How does a small helical protein grip a surface where acidic side chains lie among aromatic and aliphatic ones? Covering the greasy parts is favorable, but taking water away from a carboxylate is costly unless a polar partner replaces it. This is the problem posed by a site on a nucleotidyltransferase domain-containing protein from Phaeodactylibacter.

Target: MERVEFNGIPERVKAKVAEVDAEARVILFGSRARGDHKSDSDWDFLIITRQKVSPSIYNKIGALLYDIELDAEQIISYIIENEDTWHKYQESELYKYVKEEGIEVFVSKAA

Starting minibinder, 79 residues: DEEEVEIAFREFRSALRSPNPRDQIRAPRKLYRFLIRVARRSDEDSPLAQKIDERAKEVRDILHEYRQYIRRYGFRRDD

Predicted starting complex, target first:
């Protein structure tokens, strides 16, 4: 028996990000990942892409995620990092939070 | 509804002038949350709803740029 979360915010975010980069990693962190969130807490995501991090990719992803924010009345806070350069930030607070509490988002589909 | 939008922007502008850095961080988030709530409940075809949608996207862009820099180089992360 296969179980798939289709109506959750993380799954919707992963699906939209995949429209821009099918191989991108989407990692939930922050209070929603820890489970100590408030009802109005942001949904915090790190998006790791092989593409160049530029205004263009931020605009594309931002537009897609805005539709989720509007529909669900939730705030989706996200940071886009390049896979090859992300290691340069290993001493940052963001890197430590993601390492300690990050939950990578997967979407299962029937083949 | 228009009156609530005006009040929200007044509070935002006041927070930007605050000497407290926490007000400057919290204000765009508070405004954005309000704007998406109003946009969702408004008639999509109305001129007001279209203006609110445009404003929400502008505040979203500011908020995301600000958070990117804070989270990489900035202070402790509070909600």
């Amino acid at each position: 028996m296969e179980r798939v979360e289709f109506n959750g915010i993380p799954e919707r975010v992963k699906a939209k990000v995949a429209e821009v980069d099918a191989e991108a990693r989407v990692i939930l962190f922050g209070s929603r990942a820890r489970g100590d969130h408030k009802s109005d807490s942001d949904w915090d995501f790190l998006i790791i892409t092989r593409q160049k991090v530029s205004p263009s990719i931020y605009n594309k992803i931002g537009a897609l995620l805005y539709d989720i924010e509007l529909d669900a009345e939730q705030i989706i806070s996200y940071i886009i990092e390049n896979e090859d350069t992300w290691h340069k930030y290993q001493e940052s607070e963001l890197y430590k939070y993601v390492k300690e509490e990050g939950i990578e988002v997967f979407v299962s589909k029937a083949a | 509804d228009e009156e609530e939008v005006e009040i929200a922007f007044r509070e935002f502008r006041s927070a930007l002038r605050s000497p407290n850095p926490r007000d400057q961080i919290r204000a765009p988030r508070k405004l954005y949350r309000f704007l998406i709530r109003v946009a969702r409940r408004s008639d999509e075809d109305s001129p007001l709803a279209q203006k609110i949608d445009e404003r929400a996207k502008e505040v979203r862009d500011i908020l995301h740029e600000y958070r990117q820099y804070i989270r990489r180089y900035g202070f402790r992360r509070d909600d």

Every structure and effect on binding here is a computed best guess, not a measurement. Each step modifies the best design so far, and only predicted improvements are carried forward.

## Step 1: E3R/R60K/H64Q

Binder Glu3 has no steady contact, Arg60 touches target Gly62 and Tyr66, and His64 lies against target Tyr78. Does E3R/R60K/H64Q compromise binding?

Prediction: It doesn't; it strengthens it, and all three substitutions stay. Lys60 forms a salt bridge with target Glu69, while Lys60 and Gln64 hydrogen-bond to the target backbone at Ile76 and Tyr78, respectively. Engaging this strand may outweigh binder Arg41's lost bridge to target Glu73, though no substitution can be credited alone.

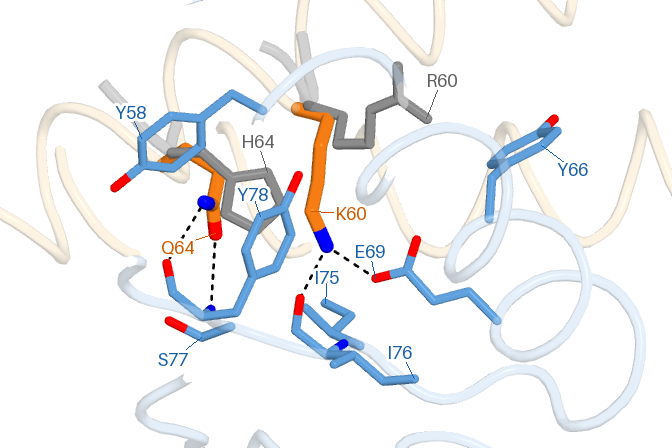
R60K/H64Q near target Glu69, Ile76 and Tyr78, with old side chains gray, new ones orange and target residues blue. Each close-up shows one of several predicted models, with close polar atoms joined by dashes; some don't hold up in repeat predictions, and the text doesn't count them.

## Step 2: R29K/D53N

Binder Arg29 engages target Asp40 and Asp42, and Asp53 hydrogen-bonds to target Tyr66. Does R29K/D53N make the binder stick better?

Prediction: No, binding stays roughly where it is. The Asp42 salt bridge and Tyr66 hydrogen bond both survive, which probably explains the tolerance.

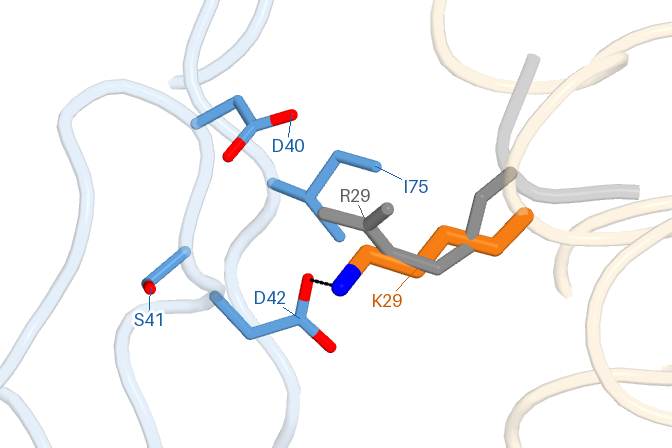
R29K near target Asp40, Asp42 and Ile75.

## Step 3: R71L

Binder Arg71 pairs with target Asp44, rests on the target's Phe29 and Ile79, and shares a backbone hydrogen bond with its Leu94. Does R71L impair binding?

Prediction: Yes, severely. The binder docks differently, with Leu71 against target Ala63 and Tyr66. Arginine's charge and reach seem to anchor the original arrangement.

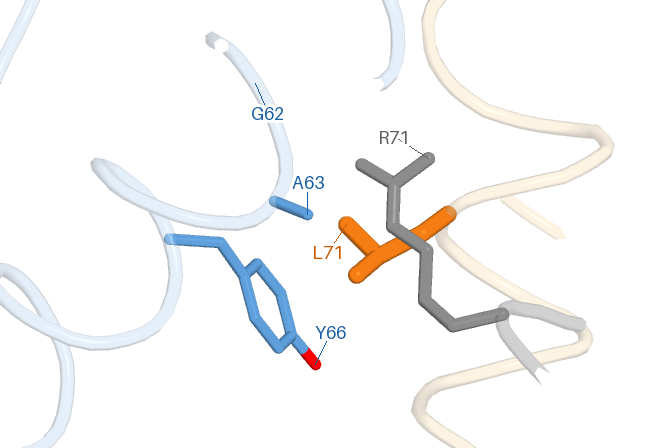
R71L, overlaid near target Ala63 and Tyr66.

## Step 4: R76V

In the binder's tail, Arg76 lies on target Tyr97 and pairs with target Glu100. Following R76V, how does binding compare with the best design so far?

Prediction: It is far worse, and the binder cannot be placed reliably. Short, uncharged valine presumably replaces neither interaction.

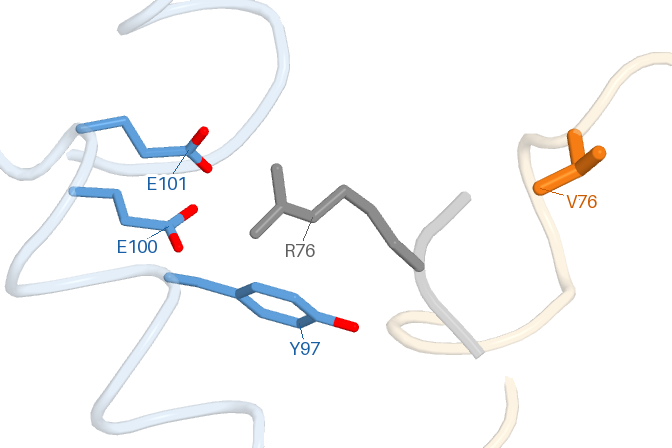
R76V, overlaid near target Tyr97 and Glu100.

## Step 5: I36V/K60D/R76L

Binder Ile36 touches target Glu69, Leu70 and Glu73, while Lys60 and Arg76 pair with target Glu69 and Glu100, respectively. Is binding better with I36V/K60D/R76L?

Prediction: No, much worse, with no convincing complex. Asp60 may repel target Glu69, but losing Arg76 could suffice.

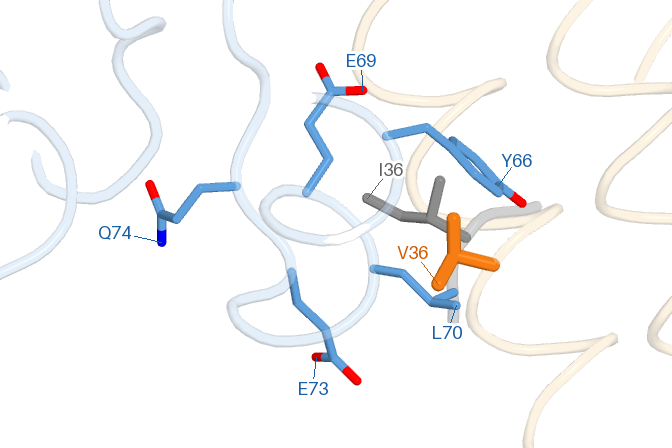
I36V, overlaid near target Glu69, Leu70 and Glu73.

## Step 6: R33E/I36S/R72Q

Binder Arg33 contacts target Asp40 and Ile75, Ile36 sits against target Leu70, and Arg72 pairs with target Glu81. Does R33E/I36S/R72Q compromise binding?

Prediction: Yes, badly, leaving the docking uncertain. Less positive charge facing an acidic surface and lost nonpolar contact are both plausible causes.

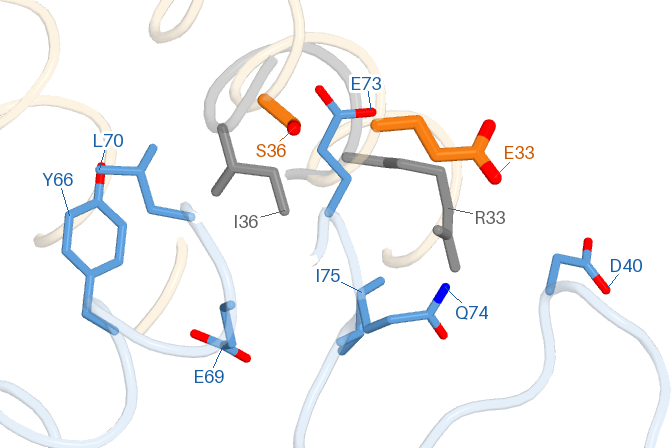
R33E/I36S, overlaid near target Asp40, Leu70 and Ile75.

## Step 7: I36L

Binder Ile36 nestles against target Glu69, Leu70 and Glu73. In your view, does I36L make the binder stick better?

Prediction: No, binding is about the same, so isoleucine stays. Leu36 meets target Tyr66, Glu69 and Glu73, suggesting that another aliphatic side chain of equal size fits.

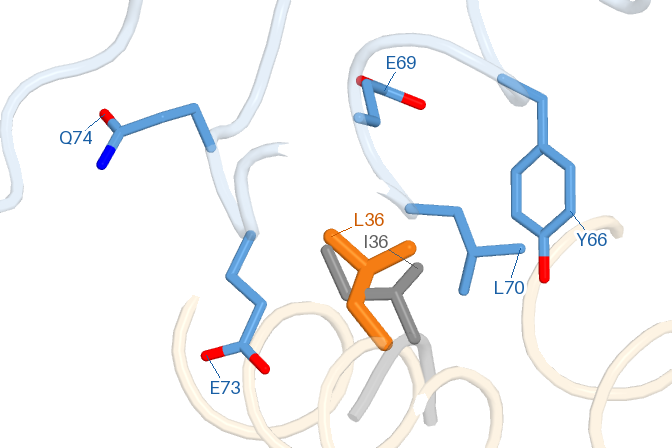
I36L near target Tyr66, Glu69 and Glu73.

## Step 8: I36F/R37S

Binder Ile36 and Arg37 both contact target Glu73, the arginine through a salt bridge. Does I36F/R37S impair binding?

Prediction: Yes, greatly, and no dependable arrangement emerges. The bulkier ring, the missing charge or both could be responsible.

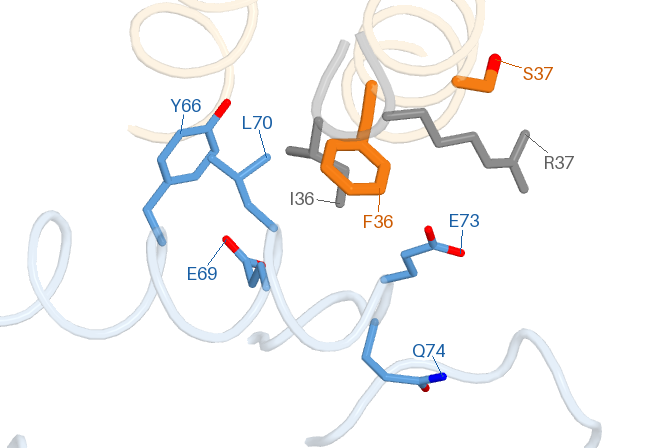
I36F/R37S near target Leu70 and Glu73.

## Step 9: D78L

Binder Asp78 only grazes target Arg34. Following D78L, how does binding compare with the best design so far?

Prediction: It is far worse, with no trustworthy placement. So faint a contact does not explain the loss.

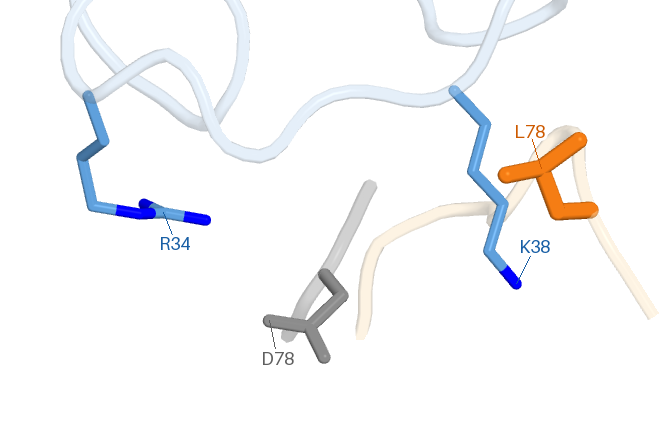
D78L, overlaid near target Arg34 and Lys38.

## Step 10: R71E

Binder Arg71 bridges to target Asp44 and lies against target Phe29 and Ile79. Does the design bind better with R71E?

Prediction: No, far worse. The binder shifts, leaving Glu71 just brushing target Asn59 and Ala63. As with leucine, losing the Asp44 bridge is a likely cause, here perhaps compounded by repulsion.

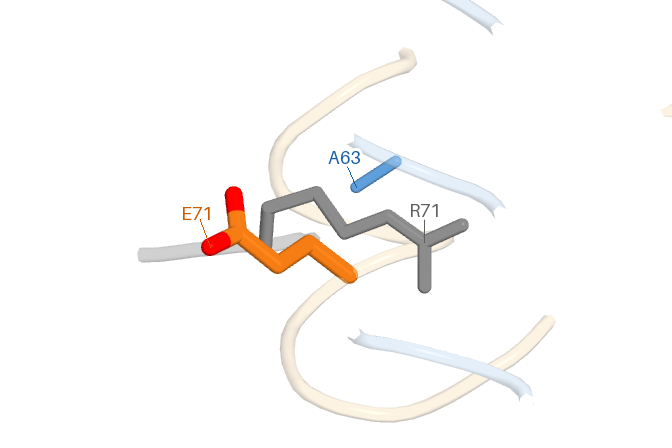
R71E, overlaid near target Ala63.

## Step 11: A39L/R40K

Binder Ala39 scarcely reaches target Tyr66 and Leu70, and Arg40 contacts target Leu70, Asp71 and Glu73. Does A39L/R40K compromise binding?

Prediction: No, it strengthens it, and both substitutions are kept. Leu39 presses against target Leu70, while Lys40 retains the bond to the target's Asp71 backbone and the bridge to its Glu73. Fuller hydrophobic contact may be the reason, but neither change is tested alone.

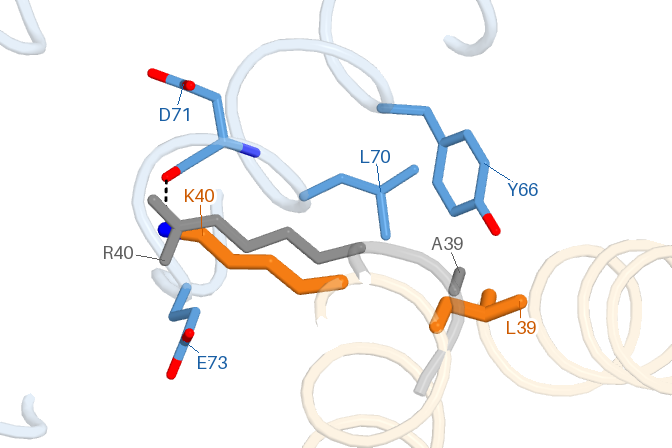
A39L/R40K near target Leu70, Asp71 and Glu73.

## Step 12: I36F

Binder Ile36 now touches target Leu70 and Glu73. Does I36F by itself make the binder stick better?

Prediction: No, it makes binding much worse, although Phe36 contacts target Tyr66, Glu69 and Leu70. Those contacts don't explain the drop, but the tolerance of leucine suggests the ring is too bulky.

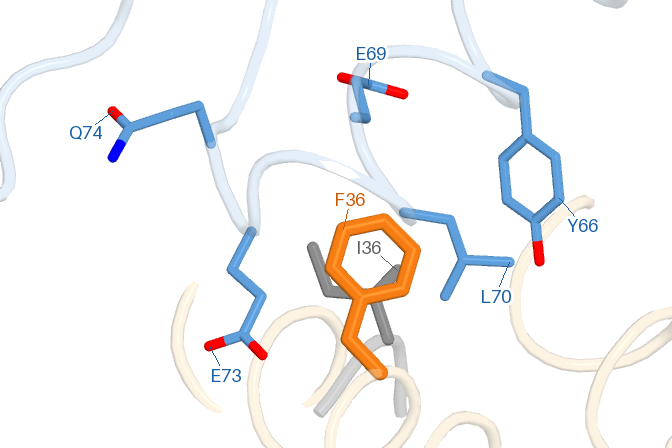
I36F near target Tyr66, Glu69 and Leu70.

## Step 13: L63Y

Binder Leu63 makes only glancing contact with target Ile75. Does L63Y impair binding?

Prediction: No, it improves binding and is carried forward. Tyr63 lies against target Ile75 and Asp42 and hydrogen-bonds to the latter, so a ring tipped with a hydroxyl appears to suit this mixed patch. Elsewhere, binder Asp79 gains a hydrogen bond to target Ser41, while binder Gln68 loses one to target Tyr58.

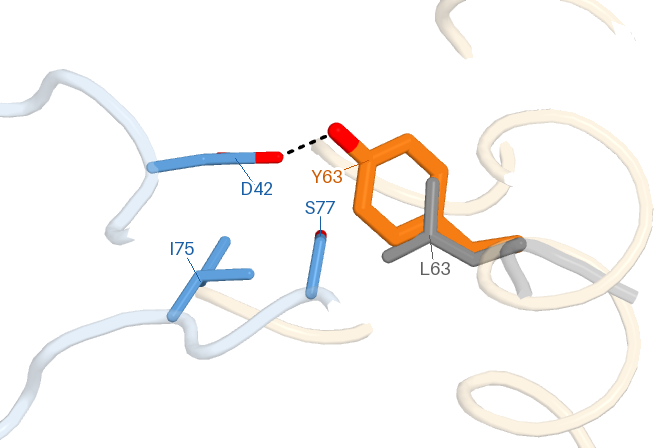
L63Y near target Asp42 and Ile75.

## Step 14: R29Q/R33K

Binder Arg29 pairs with target Asp42, and both it and Arg33 contact target Asp40. Following R29Q/R33K, how does binding compare with the best design so far?

Prediction: It is far worse. Lys33 gains a bridge to target Asp40, but Gln29 only hydrogen-bonds to target Asp42, and binder Asp79 releases target Ser41. Since lysine is tolerated at 29 in step 2, lost charge there is a reasonable, unproven suspect.

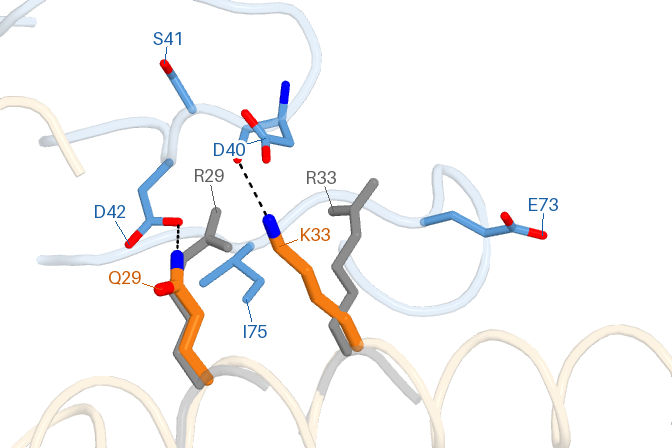
R29Q/R33K near target Asp40, Ser41 and Asp42.

## Step 15: A56E/R76V

Binder Ala56 skims target Tyr66, and Arg76 rests on target Tyr97. Is binding better with A56E/R76V?

Prediction: No, much worse, without a credible complex. R76V is already damaging alone in step 4, so this says little about Glu56.

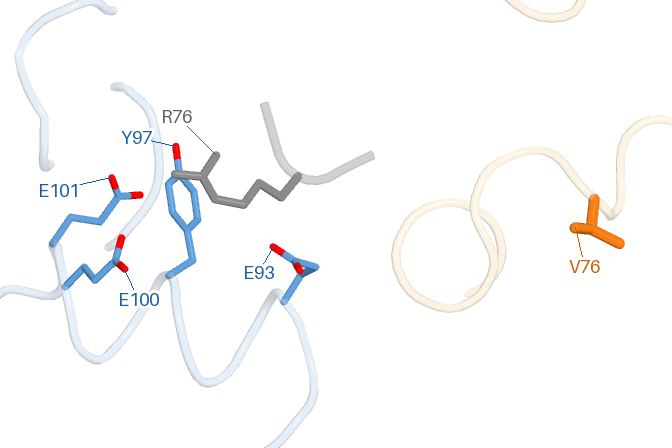
R76V, overlaid near target Tyr97 and Glu100.

## Step 16: K40M/R76E/R77E

Binder Lys40 contacts target Asp71 and Glu73, Arg76 meets target Tyr97, and Arg77 has no steady partner. Does K40M/R76E/R77E compromise binding?

Prediction: Yes, severely, and the binder's position becomes uncertain. The combined swing toward negative charge probably repels this acidic surface.

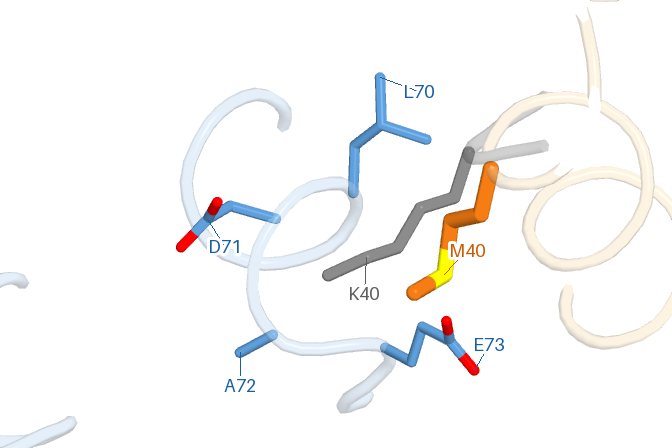
K40M, overlaid near target Asp71 and Glu73.

## Step 17: Y63L/R67A/R76V

Binder Tyr63 hydrogen-bonds to target Asp42, Arg67 bridges target Asp42 and Asp44, and Arg76 touches target Tyr97. Does Y63L/R67A/R76V make the binder stick better?

Prediction: No, it makes binding far worse, with no reliable docking. Losing Arg67's bridges may hurt, but undoing step 13 and removing Arg76 could account for the result.

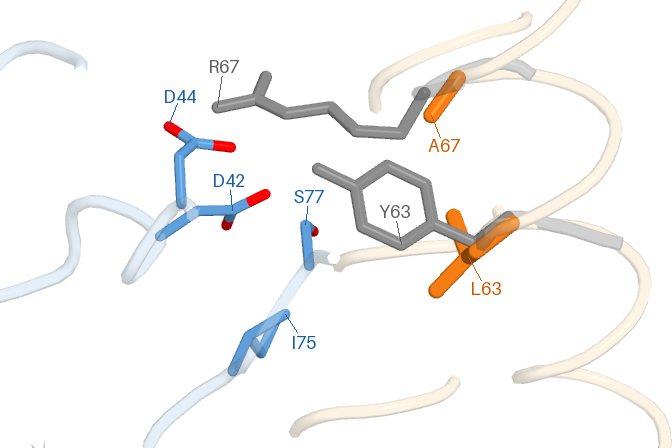
Y63L/R67A, overlaid near target Asp42, Asp44 and Ile75.

## What the predictions favor

The best design overall comes from step 13. It carries E3R/A39L/R40K/R60K/L63Y/H64Q and is predicted to bind far better than the starting design.

Final design: DEREVEIAFREFRSALRSPNPRDQIRAPRKLYRFLIRVLKRSDEDSPLAQKIDERAKEVKDIYQEYRQYIRRYGFRRDD

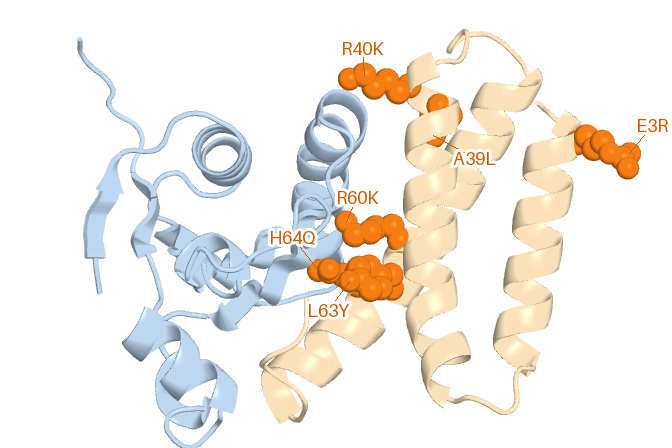
The final complex, with the target pale blue, the binder pale orange and side chains that differ from the start as orange spheres.

The predictions favor long, positive side chains facing the target's carboxylates. The clearest cases are binder Arg71, at target Asp44, and Arg76, on target Tyr97 near Glu100. Binder Arg29, Lys60, Arg67 and Arg72 extend the modelled salt bridges, though their individual worth is less certain, and Lys60 and Gln64 supply hydrogen bonds to the backbone of a target strand.

Among these charges, the predictions favor isoleucine or leucine at binder position 36, Leu39 together with Lys40 around target Leu70 and Asp71, and Tyr63 spanning target Asp42 and Ile75. They argue against phenylalanine at 36, against stripping positive charge from the interface, and against assuming that the tail is free to change, since even the lightly engaged binder Asp78 does not tolerate leucine.